The target is a PTS EIIA type-2 domain-containing protein from Helcococcus.

Target sequence: MIKEIINENLVEVNINVKNREEAIRKGGELLEKNGFIEKSYVEAMIENLKENGAYIVLAPGIAFPHARPEYGAKKIGFSIITLENAIEFGNKTNDPVKLVVCISAVDHDTHLEAFAELVDIMADEEKLNNIMNAKNKNDILKNF

Starting nanobody, numbered sequentially along its chain: EVQLVESGGGLVQAGGSLRLSCVASGIDIEDAALAWYRQPPGNERDWVATIVEDKTLYADSVKGRFTVSRDNAKNTLYLQMNSLEPEDTATYYCWDFNRDIWGQGTLVTVSS

Backbone model:
Amino acid sequence: MIKEIINENLVEVNINVKNREEAIRKGGELLEKNGFIEKSYVEAMIENLKENGAYIVLAPGIAFPHARPEYGAKKIGFSIITLENAIEFGNKTNDPVKLVVCISAVDHDTHLEAFAELVDIMADEEKLNNIMNAKNKNDILKNF
Amino acid sequence: EVQLVESGGGLVQAGGSLRLSCVASGIDIEDAALAWYRQPPGNERDWVATIVEDKTLYADSVKGRFTVSRDNAKNTLYLQMNSLEPEDTATYYCWDFNRDIWGQGTLVTVSS
């Protein structure tokens, strides 16, 4: 079950991006390429960022891009990318962002369990440091 | 129609306590990923706390002073704010992550 939601094909470590839109596109491409979302969902995540601003930066250094399922979510899951250099998403309190977690859910109930695990990991200082300092995909995945 | 309505704000002296409520309708709060945000005067909204299922996460500025909880029978999210400081002055909003819905906010003013 957890490997269907997150696996080595949905994780990239220390990638370079120019800005927040490119970060979301990279995370969305992992989901799209692996059959979790349609391209329209990627565009919806970017539009959500424009409309709601940096409120998707819910914790220090961490953004949670998402969109409503009707914009093209096909399977529950999320992608995780870490950035080589942290970037500004526009949240004065939580910027700069180094960890981007794009979330796909086919309805509002199914991703609660996955999101709860993410919150639990982020509340664990040691696990969060492991993810933030990851050198490879397994450094991230072993915390799940 | 899904709605979130905050209440419980007001004027309080530094060191005091307040409990904010966010009453949900049109959804079951038990099945929601919810957060508290605050907007200090003249500033943007800042994240305060998140609750999903039994898991909670807090901004460093409020850890140990604020507690998020919920009462599923009343379909209500709570924010208990203790040891309030003037910098906690803000309009407080609850937010549903999945549905991208905000309440209208409740003002908290902490006087020195």

All structures and binding effects described here are computed, and confirming them would take experiments.

The first mutant carries K55S in the binder's CDR2 loop. The original lysine lies against A116, V119 and D120 on a target helix and forms a salt bridge with D120. K55S is predicted to improve binding. Serine stays against A116 and V119 and makes hydrogen bonds to the A116 backbone and to D120. Nearby, binder E53 exchanges an unfavorable approach to the negatively charged target E113 for contact with L112. A short side chain held by hydrogen bonds probably suits this spot better than a long, flexible one, though the relief of charge repulsion may also help. K55S is carried forward into the parent, the best design so far, on which each new mutant is built and against which it is judged.

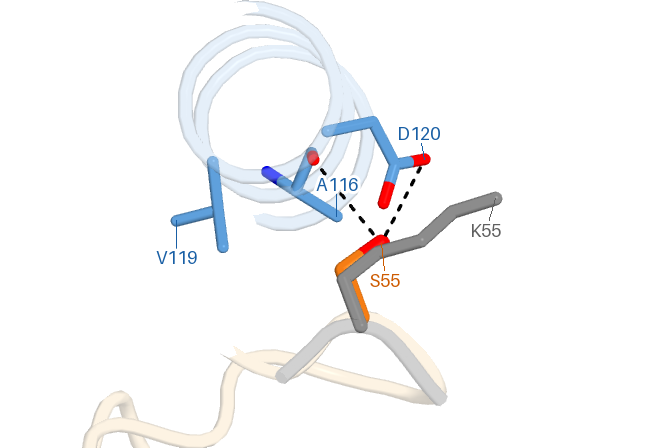
K55S with target A116, V119 and D120, showing the old side chain in gray, the new one in orange and the target residues in blue. In every panel, a dashed line is a polar contact in that particular model; only those that persist from model to model count as bonds in the text.

A33P replaces a CDR1 alanine that touches target F115. No real effect on affinity is expected. Proline keeps that contact and also reaches target L112, but the extra nonpolar contact apparently adds little. The parent keeps alanine.

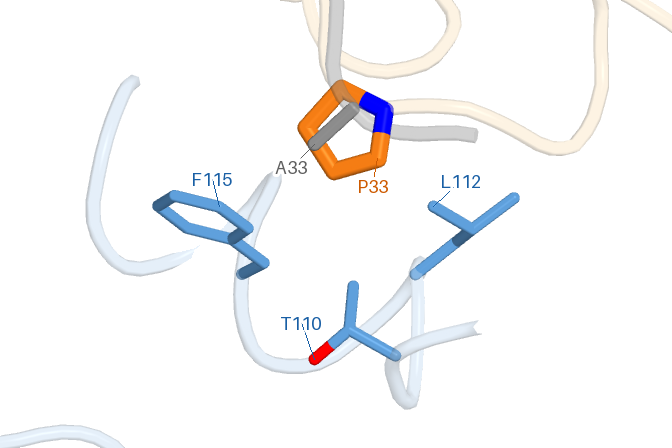
A33P with target T110, L112 and F115.

In CDR3, D100L replaces an aspartate that hydrogen-bonds to target N52. The prediction marks this as a probably neutral change. Leucine cannot make the hydrogen bond and rests against target N48 instead. Either the two interactions are worth about the same, or neither matters much in this parent. Aspartate stays.

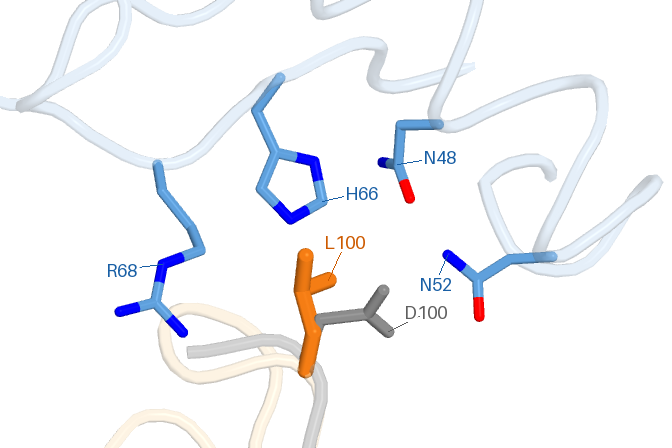
D100L with target N48, N52, H66 and R68.

S55L replaces the binder serine that sits against target A116 and V119 and bonds to the A116 backbone and D120. The computed verdict on this mutant is a greatly impaired binder. Leucine touches A116 and D120 but makes neither hydrogen bond and leaves V119. Other contacts go too, including a bond from the backbone of binder F97 to target H66. Covering polar groups with a side chain that offers them no partner is a likely cost. The parent keeps serine.

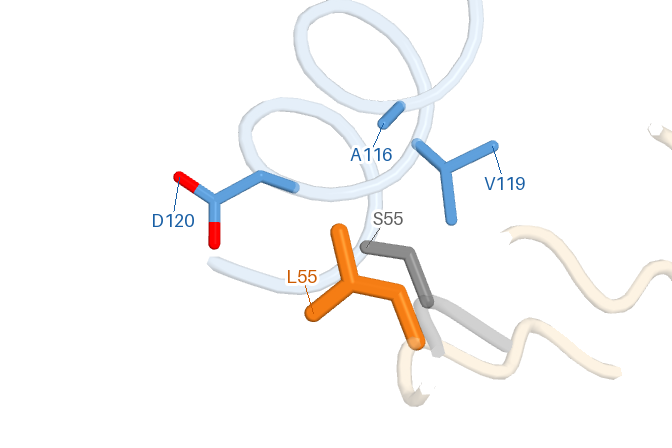
S55L with target A116, V119 and D120.

S55Q puts a longer polar side chain in place of the same serine, beside target A116, V119 and D120. What it does, in the model, is reduce binding. Glutamine touches all of these residues but hydrogen-bonds to none. Being polar is apparently not enough: a donor or acceptor must also arrive at a suitable distance and angle. The replacement is dropped.

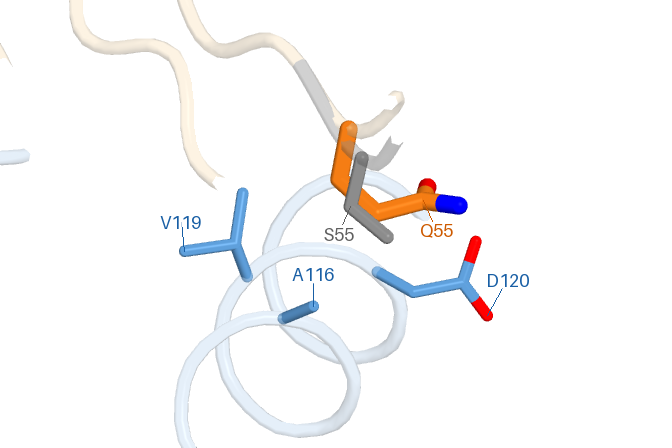
S55Q with target A116, V119 and D120.

L57Q changes a CDR2 leucine that rests on target M122 and A123. It is predicted to weaken binding. Glutamine retains A123 but loses M122, suggesting that leucine's nonpolar, branched shape fits the methionine better than an amide does. Leucine remains.

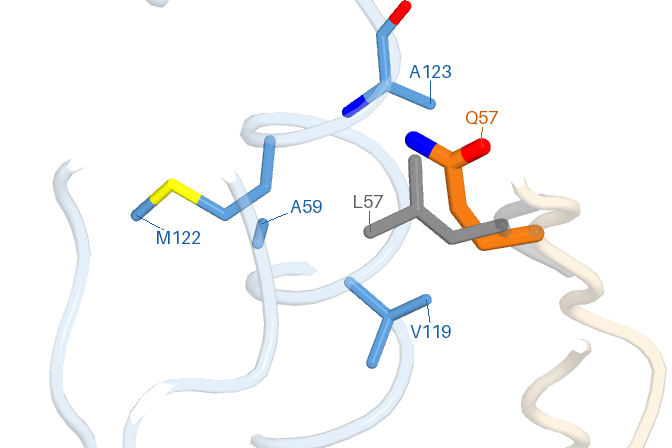
L57Q with target A59, V119, M122 and A123.

R99I replaces a CDR3 arginine that only grazes target H108. The expected effect on affinity is essentially none. Isoleucine settles more fully against H108, but binder F97 loses touch with target L58 and F64, and binder E53 moves back toward the like charge of target E113. These gains and losses may cancel. The parent keeps arginine.

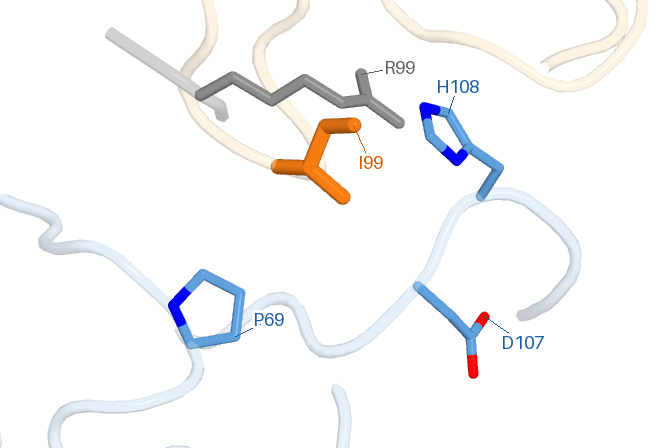
R99I with target P69, D107 and H108.

S55N introduces a short amide where the binder serine links the target's A116 backbone and D120. By the prediction, this is probably a worse binder. Asparagine preserves the backbone hydrogen bond and the contact with target V119, but it loses the bond to D120 and the close fit against A116. The backbone bond alone seems unable to match serine's arrangement, and serine stays.

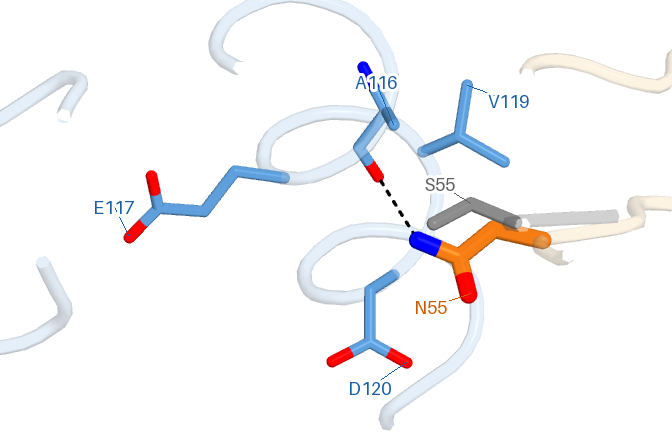
S55N with target A116, E117, V119 and D120.

S55Y exchanges that serine, with its bonds to target A116 and D120, for a residue that carries its hydroxyl on an aromatic ring. The modelled verdict is an impaired binder. The binder's new tyrosine lies against target V119 and D120 and still bonds to D120, but it no longer engages A116. This complements the asparagine result, since the D120 bond alone also appears insufficient. The parent is unchanged.

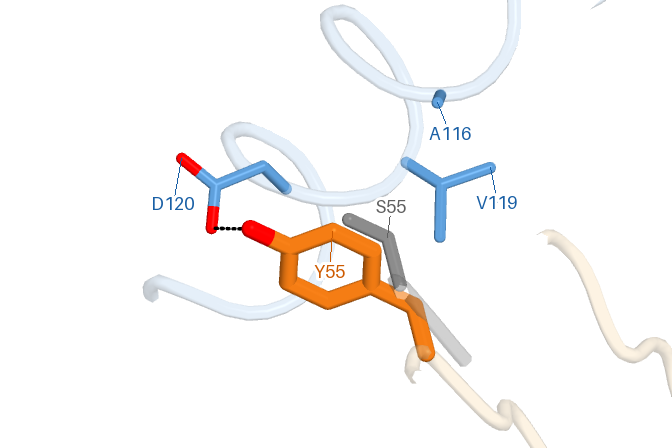
Binder replacement S55Y with target A116, V119 and D120.

V52E replaces a CDR2 valine nestled among target L112, F115, A116 and V119. What this does to predicted binding is reduce it sharply. The mutant cannot be placed reliably on the target, so there are no new contacts to interpret. The valine's neighbors are all nonpolar, however, and a glutamate there would presumably have to shed its water with no compensating partner. Valine is retained.

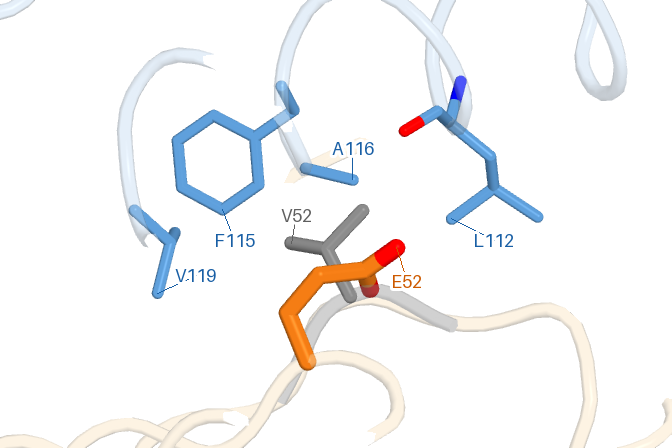
V52E with target L112, F115, A116 and V119.

S55T adds just a methyl group to the binder serine that bonds to target A116 and D120. It weakens binding in the model. Threonine keeps the D120 bond and touches target V119, but loses both its contact with A116 and the backbone bond there. The branch probably keeps the hydroxyl from turning to serve both partners, which shows how even a conservative replacement can matter at a tight site. Serine remains.

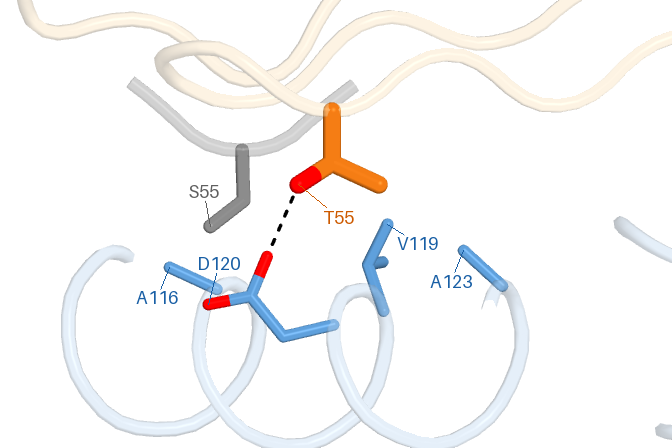
S55T with target A116, V119, D120 and A123.

S55H places an imidazole ring where the serine meets target A116, V119 and D120. Its computed effect on affinity is detrimental. Histidine touches each of them and bonds to D120, but the A116 backbone bond is missing, as is the more distant bond from binder F97 to target H66. As with tyrosine and threonine, losing the hold on the A116 backbone is a plausible cause. The mutant is set aside.

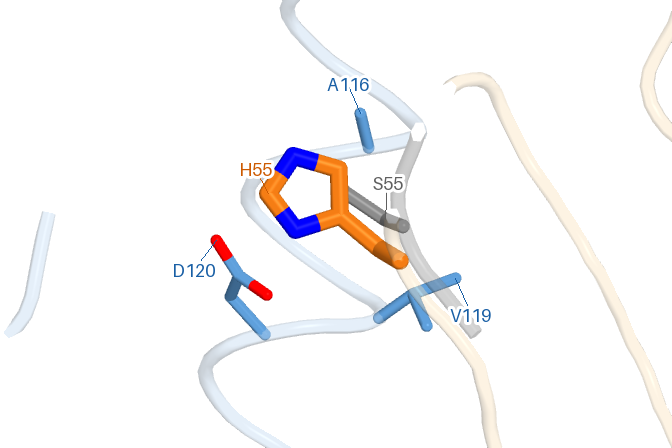
S55H with target A116, V119 and D120.

F97V shrinks a CDR3 phenylalanine that contacts target L58, F64, H66, I103 and F115 and bonds through its backbone to H66. The prediction reads as a probably neutral change. Valine keeps only the L58 contact and the backbone bond, while binder L57 picks up target A59. The contacts do not explain why so much can be lost at so little cost. The parent keeps phenylalanine.

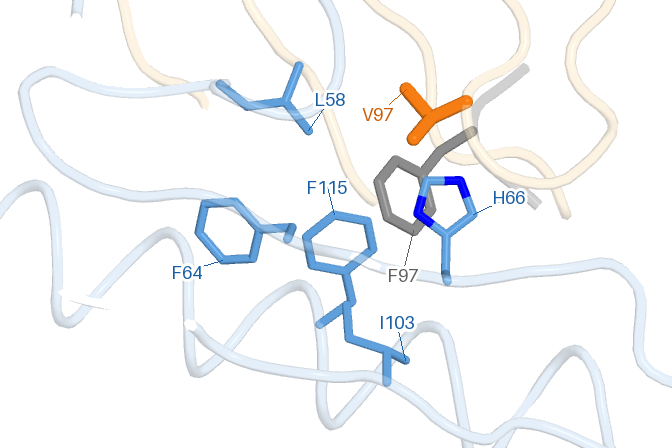
F97V with target L58, F64, H66, I103 and F115.

Next door in CDR3, N98L replaces an asparagine that, in the current parent, only brushes target H108. The predicted verdict is an improved binder. Leucine lies against target A105 and F115, so a position that was doing little now covers nonpolar surface, the likely source of the gain. A close approach between the negative charges of binder D31 and target D109 also disappears. N98L joins K55S in the parent.

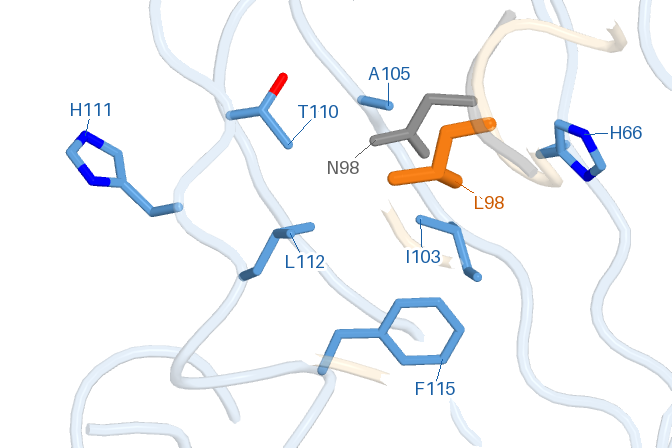
N98L with target residues including I103, A105, H111 and F115.

W95Y changes a CDR3 tryptophan that leans on target Y55. What it does, according to the prediction, is boost binding. Tyrosine preserves that aromatic contact and adds a hydrogen bond to target H66. The loop's other contacts shift as well: binder R99 meets target D107, and binder D100 bonds to target Y55 and, through its own backbone, to R68. Some contacts are lost, including the bond from binder F97 to H66, but the new polar network probably outweighs them. W95Y is carried forward.

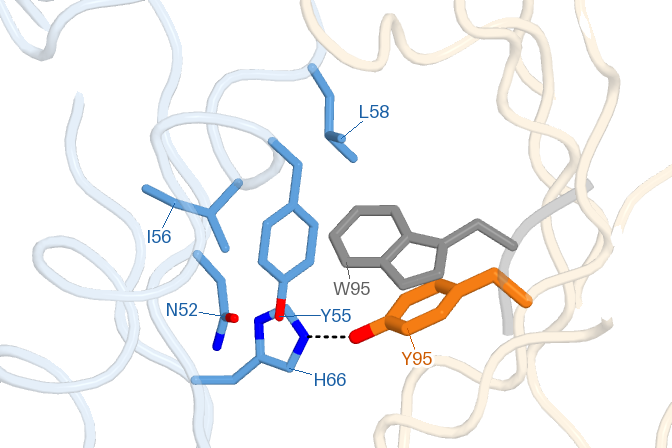
W95Y with target N52, Y55, I56, L58 and H66.

L57W enlarges the CDR2 leucine that sits on target M122 and A123. It is predicted to weaken binding. Tryptophan keeps both contacts and extends to target L58, A59 and F64, so the contacts alone do not account for the result. The large ring may crowd the site. Taken with L57Q, this suggests that the position prefers a nonpolar side chain of moderate size, and leucine stays.

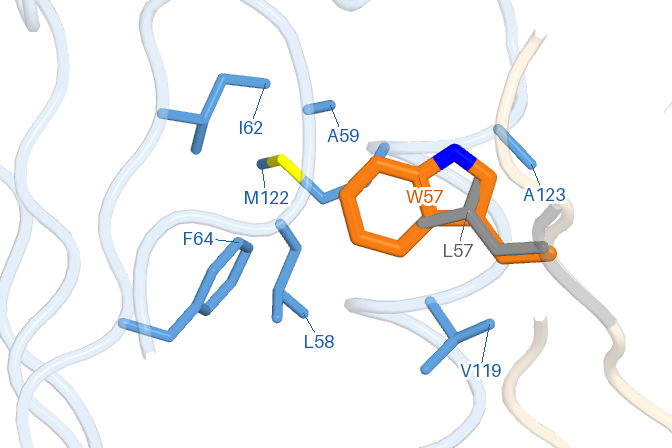
L57W with target residues including L58, A59, F64, M122 and A123.

E53L replaces a CDR2 glutamate that touches target L112, E113 and A116, with its negative charge close to that of E113. No appreciable effect on affinity is expected. Leucine touches the same residues without the repulsion, while binder Y37 loses contact with target L58. The repulsion may be mild, perhaps screened by water, or its removal may be offset by the lost contact. Glutamate is retained.

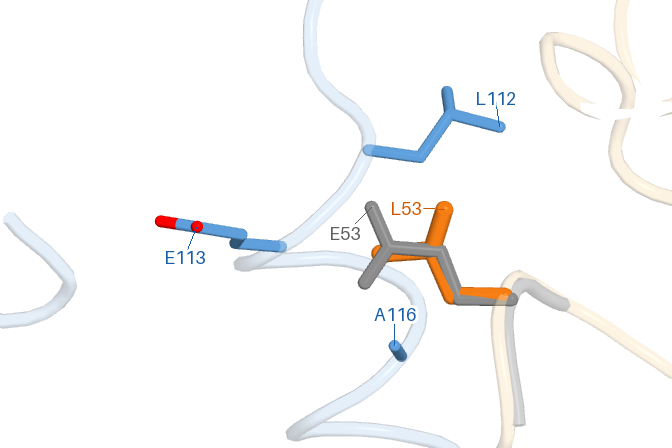
E53L with target L112, E113 and A116.

D31E lengthens a CDR1 aspartate that scarcely reaches target L112. In the model, this is probably a neutral change. Glutamate has the same charge and makes the same marginal contact, as might be expected at the rim of an interface. The parent keeps aspartate.

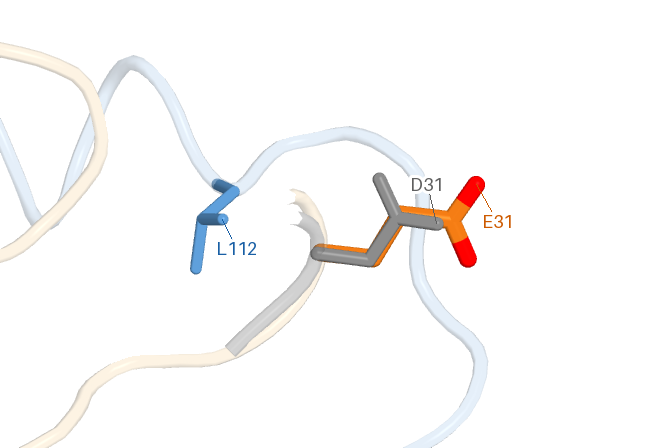
D31E with target L112.

The best design overall combines K55S, N98L and W95Y. It is predicted to bind far better than the starting nanobody, and its interface is modelled with confidence.

Final sequence: EVQLVESGGGLVQAGGSLRLSCVASGIDIEDAALAWYRQPPGNERDWVATIVEDSTLYADSVKGRFTVSRDNAKNTLYLQMNSLEPEDTATYYCYDFLRDIWGQGTLVTVSS

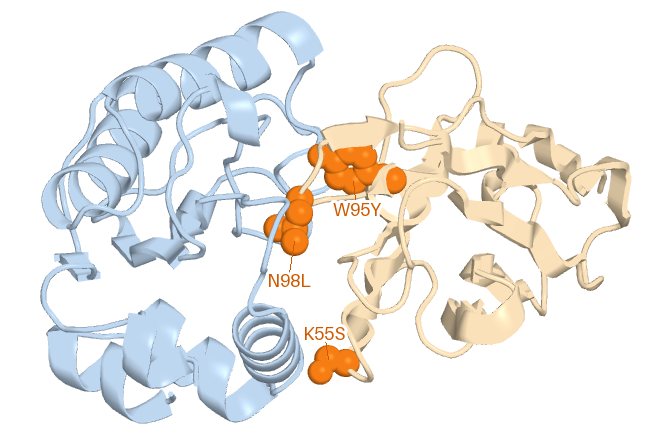
The whole final complex, with the target in pale blue, the binder in pale orange and the side chains changed by K55S, W95Y and N98L as orange spheres.

Against this target, the predictions favor a CDR2 that fits closely along the helical surface from target L112 to A123. Binder position 52 suits a compact nonpolar side chain such as valine, and position 57 a medium one such as leucine. At binder position 55 they favor serine, the only residue tried that hydrogen-bonds to both the target's A116 backbone and D120.

In CDR3, they favor a nonpolar side chain at 98 to cover target A105 and F115, and tyrosine at 95 to lie against target Y55 while bonding to H66. The binder's framework aromatics Y37, W47 and W102 complete the modelled interface around target Y55 and L58, although their importance is untested. Binder positions 31, 33, 53, 97, 99 and 100 each tolerate the one replacement tried without a predicted gain, but the results at 99 and 100 predate the contacts that arrive with W95Y.

The predictions argue against a negative charge at binder position 52, anything larger than serine at 55 (leucine above all), and a polar or very bulky side chain at 57. They reward side chains whose size and chemistry match the local target surface, and simply touching more of the target is no guarantee of improvement.